Side-chain replacements in a nanobody against peptide deformylase

The target is peptide deformylase from Actinomarinicola tropica: MLPAPVLSTRAEEVTAFGAESRALADDLLDTMRASAHSVGIAAPQIGVGLRAFALDVTGHKKADSCHGEVVLFNPEVVLATGRDVGREGCMSVPDLTGDVARRTHVVVRGLDPDGVERVLECNAFEARAVQHEIDHLDGHLFLDRVVAADRVFPRRVYR

The starting nanobody, numbered sequentially along its chain, is: EVQLVESGGGLVQAGDSLRLSCTASGRLSRLDIIAWFRQAPGKEREFVSVIAPGFSLTDYADSVRGRFSISADSAKNTVYLQMNSLKPEDTAVYYCAVPKGPNGDRYERESFYGHWGQGTQVTVSS

Predicted starting complex, target first:
């Protein structure tokens, strides 16, 4: 299946905040909540070419920092340090996972759905998740970042 | 507009320590990062260390990791570079810098920075 062009294109910044940005945030949250295995979703994954994502790592075994359920617009990395390899997958690539190197400490800024500044200091799994979602906004998939070709794996199928 | 002033350079012997200071004379956001670079004779300017003072987040070039330590005093608008176990290879003009904009994953790149100090000479003799 060919990926949608919106997934391979850099998403556009959101310049107006009000009913439309709140509606996009609701759509992102609804989509994330409907997925049993998703801790995040980026607007391009629901066909919207805007720089927004939703994230919630609550309850994840590997999470250390956790900001709960968050929607962030126009995210920008302030500083990202460290390195660790971990397994990633996403709903846009349903049959595969892979080992991806990410920064282990990330400070990111952005705007909430009302246009108010948020700054998130993330580590461990939350930092991995944030970087994964920001990649979607830049038109990248986790497959673009796997550490080696032989570190891409099929998802388990029970049948 | 941010102006940066480095101080604390000098001539020392191998094995000695020095502490450099970088004082900013303008408004810095708590989201700013501040980096040290150095330029040895005949070489390109290279990354040394970076700090995000609002988050106590730091990184170092491999050549100085374990010997140099970066810290900040936000009340004085000042960043320090403590340089221990100095080697002749550390001889350089040291510069502090502040980026023109956000994107901290480019902090090792000279082009990420738009505001530079005048530099301070560090000379390490054997």
């Amino acid at each position: 299946m060919l990926p949608a062009p919106v997934l391979s294109t850099r998403a556009e910044e959101v310049t107006a905040f009000g009913a439309e940005s709140r509606a996009l945030a609701d759509d992102l949250l609804d989509t994330m909540r409907a997925s049993a295995h998703s801790v995040g979703i980026a607007a391009p994954q629901i066909g919207v070419g805007l720089r927004a994502f939703a994230l919630d790592v609550t309850g994840h075994k590997k999470a250390d920092s956790c900001h709960g359920e968050v929607v962030l617009f126009n995210p920008e990395v302030v500083l990202a340090t460290g390195r660790d390899v971990g397994r990633e997958g996403c709903m846009s690539v349903p049959d595969l996972t892979g080992d991806v190197a990410r920064r282990t400490h990330v400070v990111v800024r952005g705007l909430d759905p009302d246009g108010v500044e948020r700054v998130l200091e993330c580590n461990a799994f939350e930092a991995r998740a944030v970087q994964h979602e920001i990649d979607h906004l830049d038109g990248h998939l986790f497959l673009d970042r796997v550490v080696a070709a032989d570190r891409v794996f099929p998802r388990r199928v029970y049948r | 507009e941010v102006q940066l002033v480095e101080s604390g350079g000098g001539l020392v012997q191998a094995g000695d320590s020095l502490r450099l200071s970088c004082t900013a004379s303008g408004r810095l956001s708590r989201l700013d990062i501040i980096a040290w670079f150095r330029q040895a004779p005949g070489k390109e300017r290279e990354f040394v260390s970076v700090i995000a003072p609002g988050f106590s987040l730091t990184d170092y070039a491999d050549s100085v990791r374990g010997r140099f330590s970066i810290s900040a005093d936000s009340a004085k608008n000042t960043v320090y570079l403590q340089m221990n176990s100095l080697k002749p290879e550390d001889t350089a003009v040291y510069y502090c810098a502040v980026p023109k904009g956000p994107n901290g994953d480019r902090y090792e790149r000279e082009s990420f920075y738009g505001h530079w100090g005048q530099g301070t000479q560090v000379t390490v003799s054997s």

All structures and binding outcomes here are computed predictions, not measurements.

Does the N103R mutant hold onto the target as well as the starting design? No, it is predicted to hold on far less well. Binder Asn103, in CDR3, only grazes the target's strand residues Val77 and Val78, and with arginine there the nanobody has no reliable placement. A long, charged side chain may be hard to accommodate beside these valines. The starting design remains the running best.

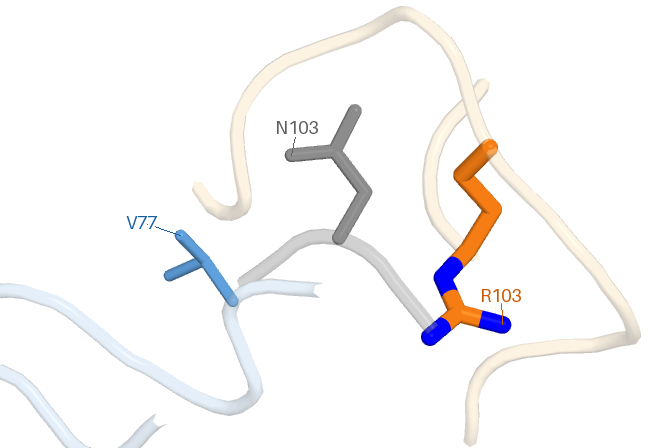
N103R is overlaid on the earlier pose near target Val77, with the old side chain gray, the new one orange and the target blue. These views use one predicted model apiece and draw its polar contacts as dashes; the discussion ignores those that don't recur across predictions.

Suppose you might order R30F+L31D+A52Y. Does it bind better or worse than the running best? Much worse; predicted binding drops sharply. Binder Arg30 has no lasting contact, but Leu31 rests against target Val78, Arg109 and Val119, and binder Ala52 meets target Leu79. The mutant yields no convincing complex. Aspartate may spoil a largely nonpolar contact and tyrosine may crowd the space alanine fills, though no single replacement can be blamed.

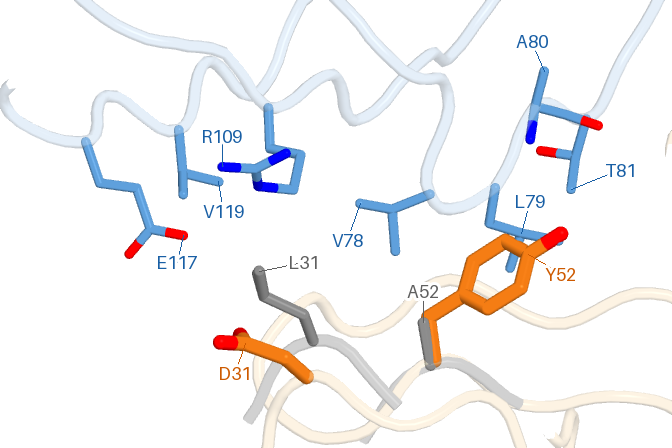
A52Y and L31D are overlaid on the earlier pose near target Val78, Leu79, Arg109 and Val119.

Does the nanobody bind better with L57D+N103D? No, it is expected to bind far worse. Binder Leu57, in CDR2, lies across target Leu79, Thr81 and His105, while binder Asn103 skims the target strand. With both changed to aspartate, the binding position is uncertain. Partly burying charged groups plausibly costs more than this surface can repay.

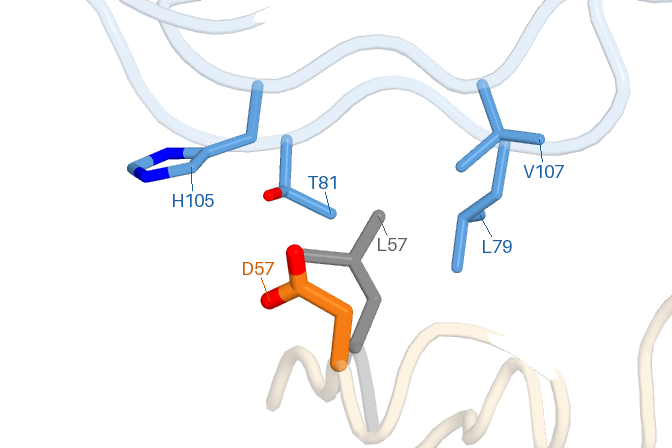
L57D is overlaid on the earlier pose beside target Leu79, Thr81, His105 and Val107.

Does the F55Y mutant still hold on as well as before? Yes, about as well, by prediction. Binder Phe55 leans on target Val107, Val119 and Glu121. Tyrosine keeps both valines and touches target Val78 in place of Glu121. The shared aromatic ring seems to do the work, with no evident benefit from the hydroxyl, and phenylalanine stays.

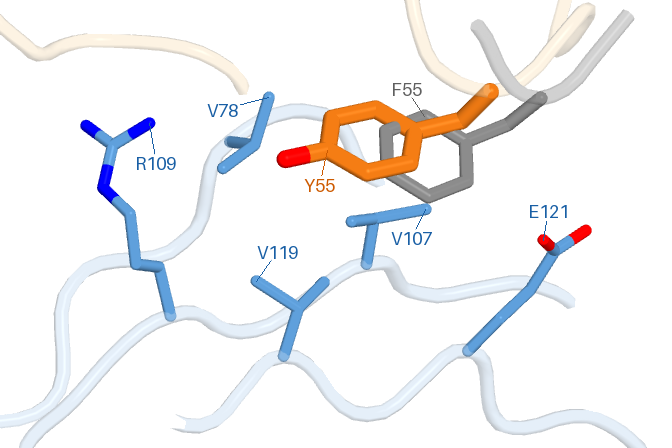
F55Y is shown with target Val78, Val107, Val119 and Glu121.

Would N103V bind better or worse than the running best? Better; predicted binding improves. Where asparagine makes only glancing contact, binder Val103 forms a backbone-to-backbone hydrogen bond with target Val78, and neighboring binder Gly104 gains one with target Ala80. Valine's branched side chain favors an extended backbone, so it may help CDR3 pair with the target strand. N103V is carried forward.

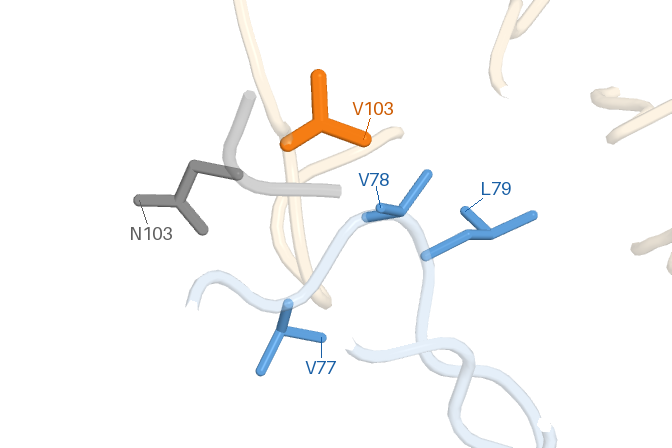
N103V is shown beside target Val77, Val78 and Leu79.

Is binding better with D105G? No, it is computed to be far worse. Binder Asp105 sits against target Arg103, a loop residue of opposite charge, and the glycine mutant finds no dependable fit. Removing the side chain may sacrifice that attraction while also making CDR3 too flexible.

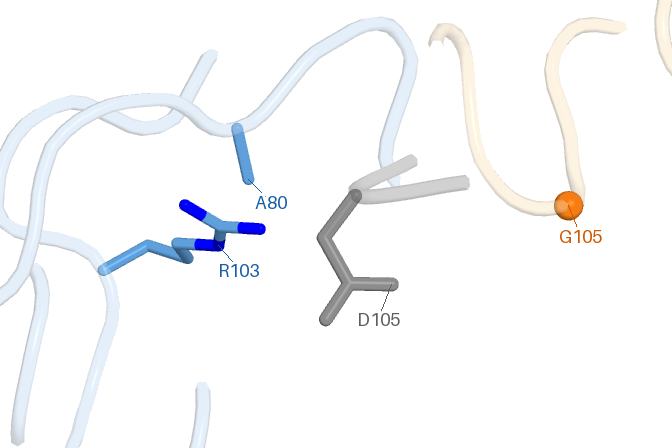
D105G is overlaid on the earlier pose near target Ala80 and Arg103.

Does L57A+V103S keep its hold on the target? No, its predicted hold is much weaker. In the running best, binder Leu57 covers target Leu79, Thr81 and His105, and binder Val103 bonds to the backbone of target Val78. The mutant cannot be placed with confidence. Alanine offers less nonpolar surface and serine favors a strand less than valine does, so either could contribute.

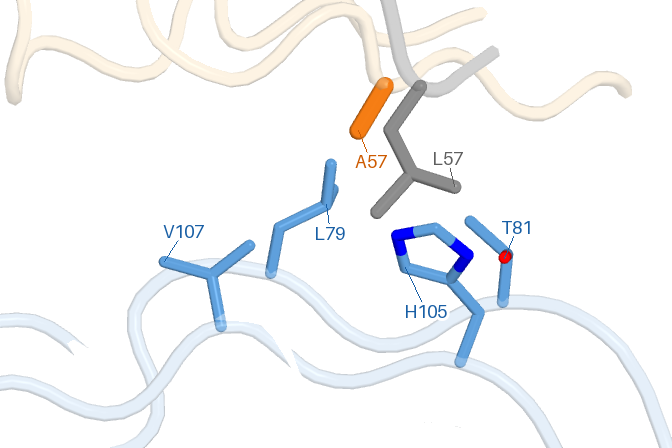
L57A is shown with target Leu79, Thr81, His105 and Val107.

If you ordered K100S+V103G, should you expect better or worse binding than from the running best? Worse; modelled binding falls steeply. Binder Lys100 has no persistent target contact, whereas Val103 pairs with target Val78, and no trustworthy complex emerges once both are replaced. Glycine could loosen the strand pairing, although an indirect effect of losing lysine remains possible.

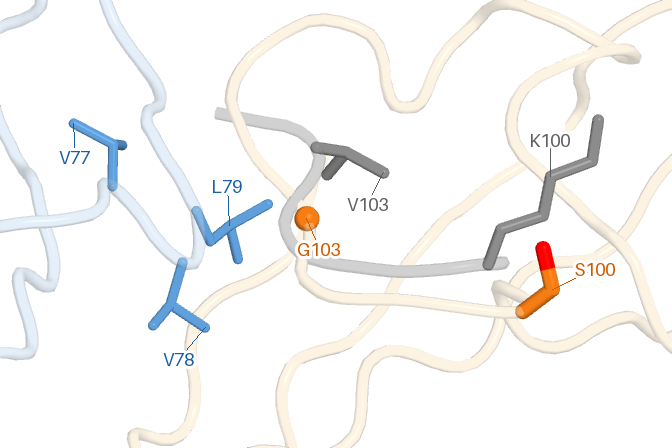
V103G and K100S are shown with target Val77, Val78 and Leu79.

Does the nanobody bind better with L57V? No, predicted binding is about the same. Valine reaches the same target residues as leucine: Leu79, Thr81 and His105. A shorter branched, nonpolar side chain apparently suffices for this patch, but the running best keeps leucine.

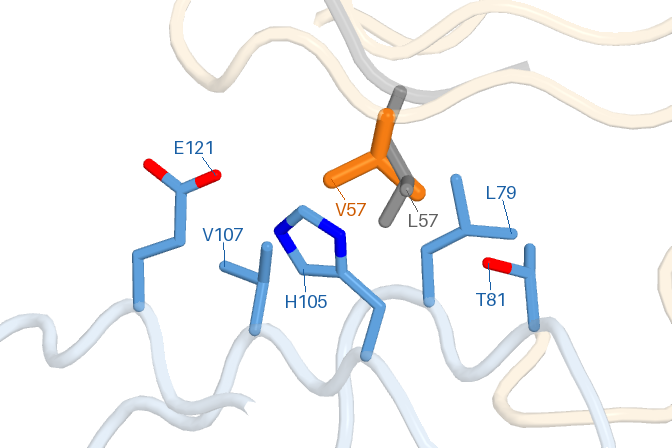
L57V is shown among target Leu79, Thr81, His105, Val107 and Glu121.

Does I33V+P53V still hold on as well as before? Yes, and it is predicted to hold even better. Binder Ile33 touches target Val78 and Leu79, while the smaller Val33 touches only Val78. Binder Val50 now meets Leu79, and binder Ala52 recovers its original contact there, although binder Val103 loses its backbone bond to target Val78. Binder position 53 has no steady contact before or after. Trimming isoleucine or removing proline's backbone constraint may let CDR2 settle closer. Both replacements are carried forward.

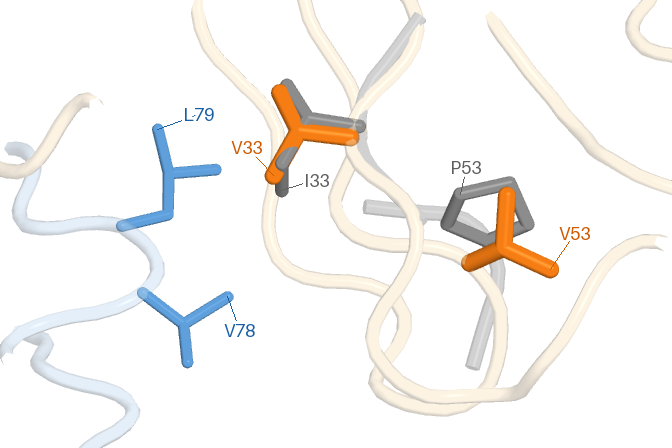
I33V and P53V are shown with target Val78 and Leu79.

Does F55L+D59S+Y107H bind better or worse than the running best? Far worse; expected binding drops heavily. Leucine at binder position 55 keeps target Val107 and Glu121 but loses Val119. Binder Ser59 touches target Thr81 as aspartate does, while binder His107 keeps tyrosine's contact with target Leu79 but loses Thr81. Binder Val33 and Ala52 also part from target Val78 and Leu79, respectively. Shrinking two aromatic side chains probably thins the packing, but the three effects cannot be separated.

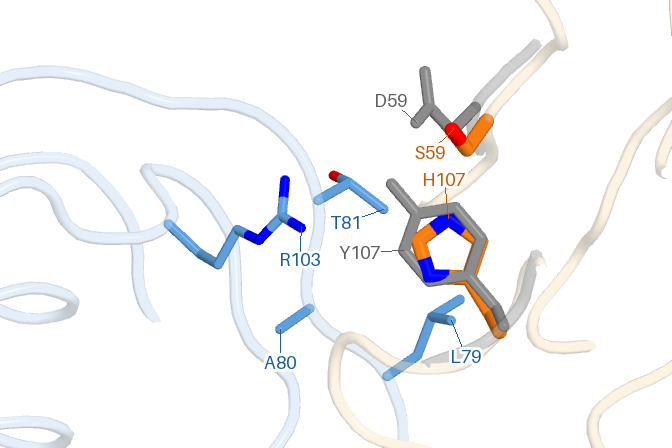
Y107H and D59S are shown with target Leu79, Ala80, Thr81 and Arg103.

Does the nanobody bind better with L31P+S56T+L57V? Yes, it is predicted to bind better. Binder Pro31 gives up leucine's contact with target Val119. Unlike the unengaged serine, binder Thr56 hydrogen-bonds to target Glu121 through both backbone and side chain. Binder Val57 keeps leucine's contacts, adds target Val107 and Glu121, and bonds to that glutamate through its backbone.

Elsewhere, binder Asp32 gains a salt bridge with target Arg109, and the backbone of binder Thr58 bonds to target Thr81. These polar links plausibly outweigh the lost contact. Since L57V alone changes little in the earlier background, the gain probably depends on the replacements around it. All three are carried forward.

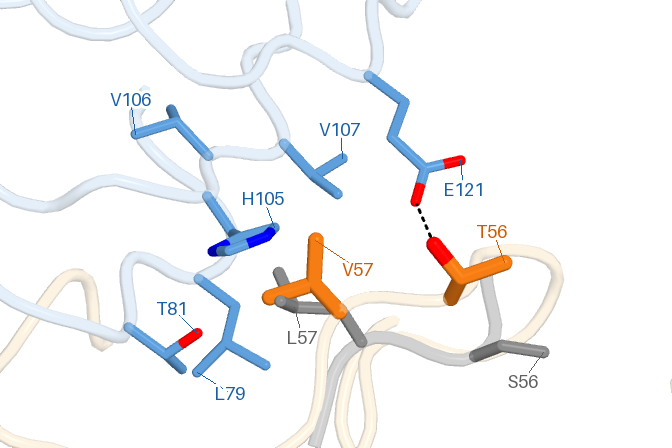
L57V and S56T are shown with target Leu79, Thr81, His105, Val107 and Glu121.

Does D59F+D105T hold on as well as the running best? No, it is modelled as holding on less well. Binder position 59 still touches target Thr81, and binder position 105 still touches target Arg103, so the contacts alone do not explain the decline. Losing a negative charge beside that arginine is one possible cause. Both aspartates stay.

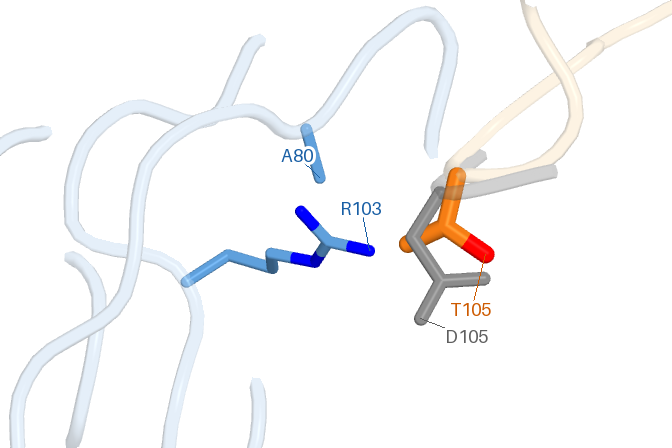
D105T is shown near target Ala80 and Arg103.

Suppose F55N+T56K+V57F is up for ordering. Does it bind better or worse than the running best? Much worse; predicted binding falls far, and no credible bound arrangement appears. In the running best, these three binder residues all meet target Glu121 and together cover target Leu79, Val107 and Val119. Asparagine removes the aromatic ring, lysine lacks threonine's hydroxyl, and phenylalanine may be too bulky in valine's place. Any attraction between lysine and the glutamate seems unable to compensate.

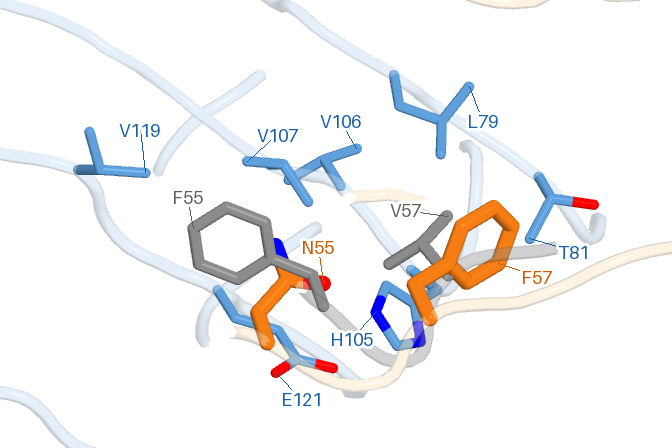
V57F and F55N are overlaid on the earlier pose near target Leu79, His105, Val107, Val119 and Glu121.

Is binding better with V33Y? No, it is predicted to be far worse. Tyrosine keeps valine's contact with target Val78 and also reaches Leu79, but binder Ala52 loses that leucine and binder Thr58 loses its backbone bond to target Thr81. The large ring may wedge CDR2 away from the target, so valine stays.

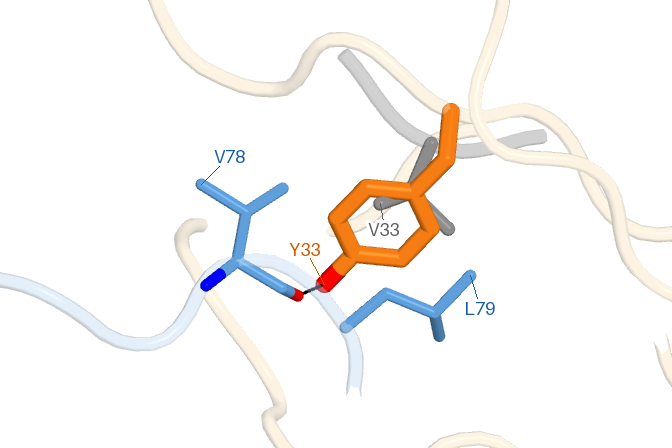
V33Y is shown beside target Val78 and Leu79.

The best design overall carries L31P+I33V+P53V+S56T+L57V+N103V, has a confidently modelled interface, and is predicted to bind far better than the start: EVQLVESGGGLVQAGDSLRLSCTASGRLSRPDVIAWFRQAPGKEREFVSVIAVGFTVTDYADSVRGRFSISADSAKNTVYLQMNSLKPEDTAVYYCAVPKGPVGDRYERESFYGHWGQGTQVTVSS

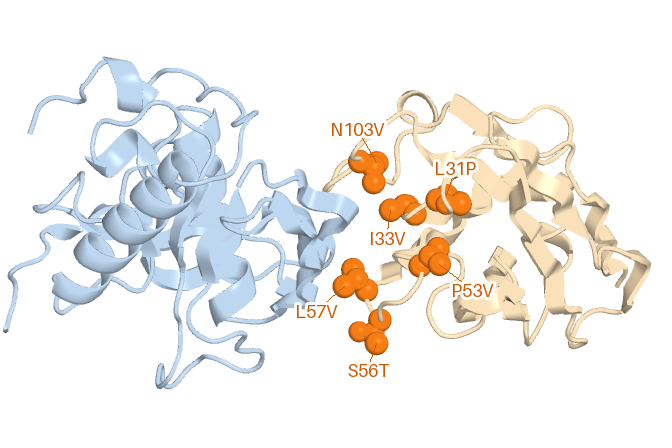
The final complex is shown with the target pale blue, the binder pale orange and the side chains that differ from the start as orange spheres.

The predictions favor a binder that pairs its backbone with the target's strand and covers the adjoining nonpolar surface. In CDR3, binder Gly104 bonds to target Val77, Val78 and Ala80, with valine the preferred neighbor at position 103. Acidic Asp105 and aromatic Tyr107 of the binder both engage target Arg103. Compact nonpolar side chains at binder positions 33, 50 and 52 fit around target Val78 and Leu79. CDR2 does best with an aromatic ring at 55 against target Val107 and Val119, followed by threonine and valine bonding to target Glu121, while binder Asp32 in CDR1 pairs with target Arg109.

The predictions disfavor tyrosine at binder position 33, arginine at 103 and glycine at 105. With less certainty, since these replacements come in combinations, they also argue against shrinking the aromatics at 55 and 107, adding bulk at 52, using glycine, serine or aspartate at 103, and putting a charged, tiny or aromatic side chain at 57.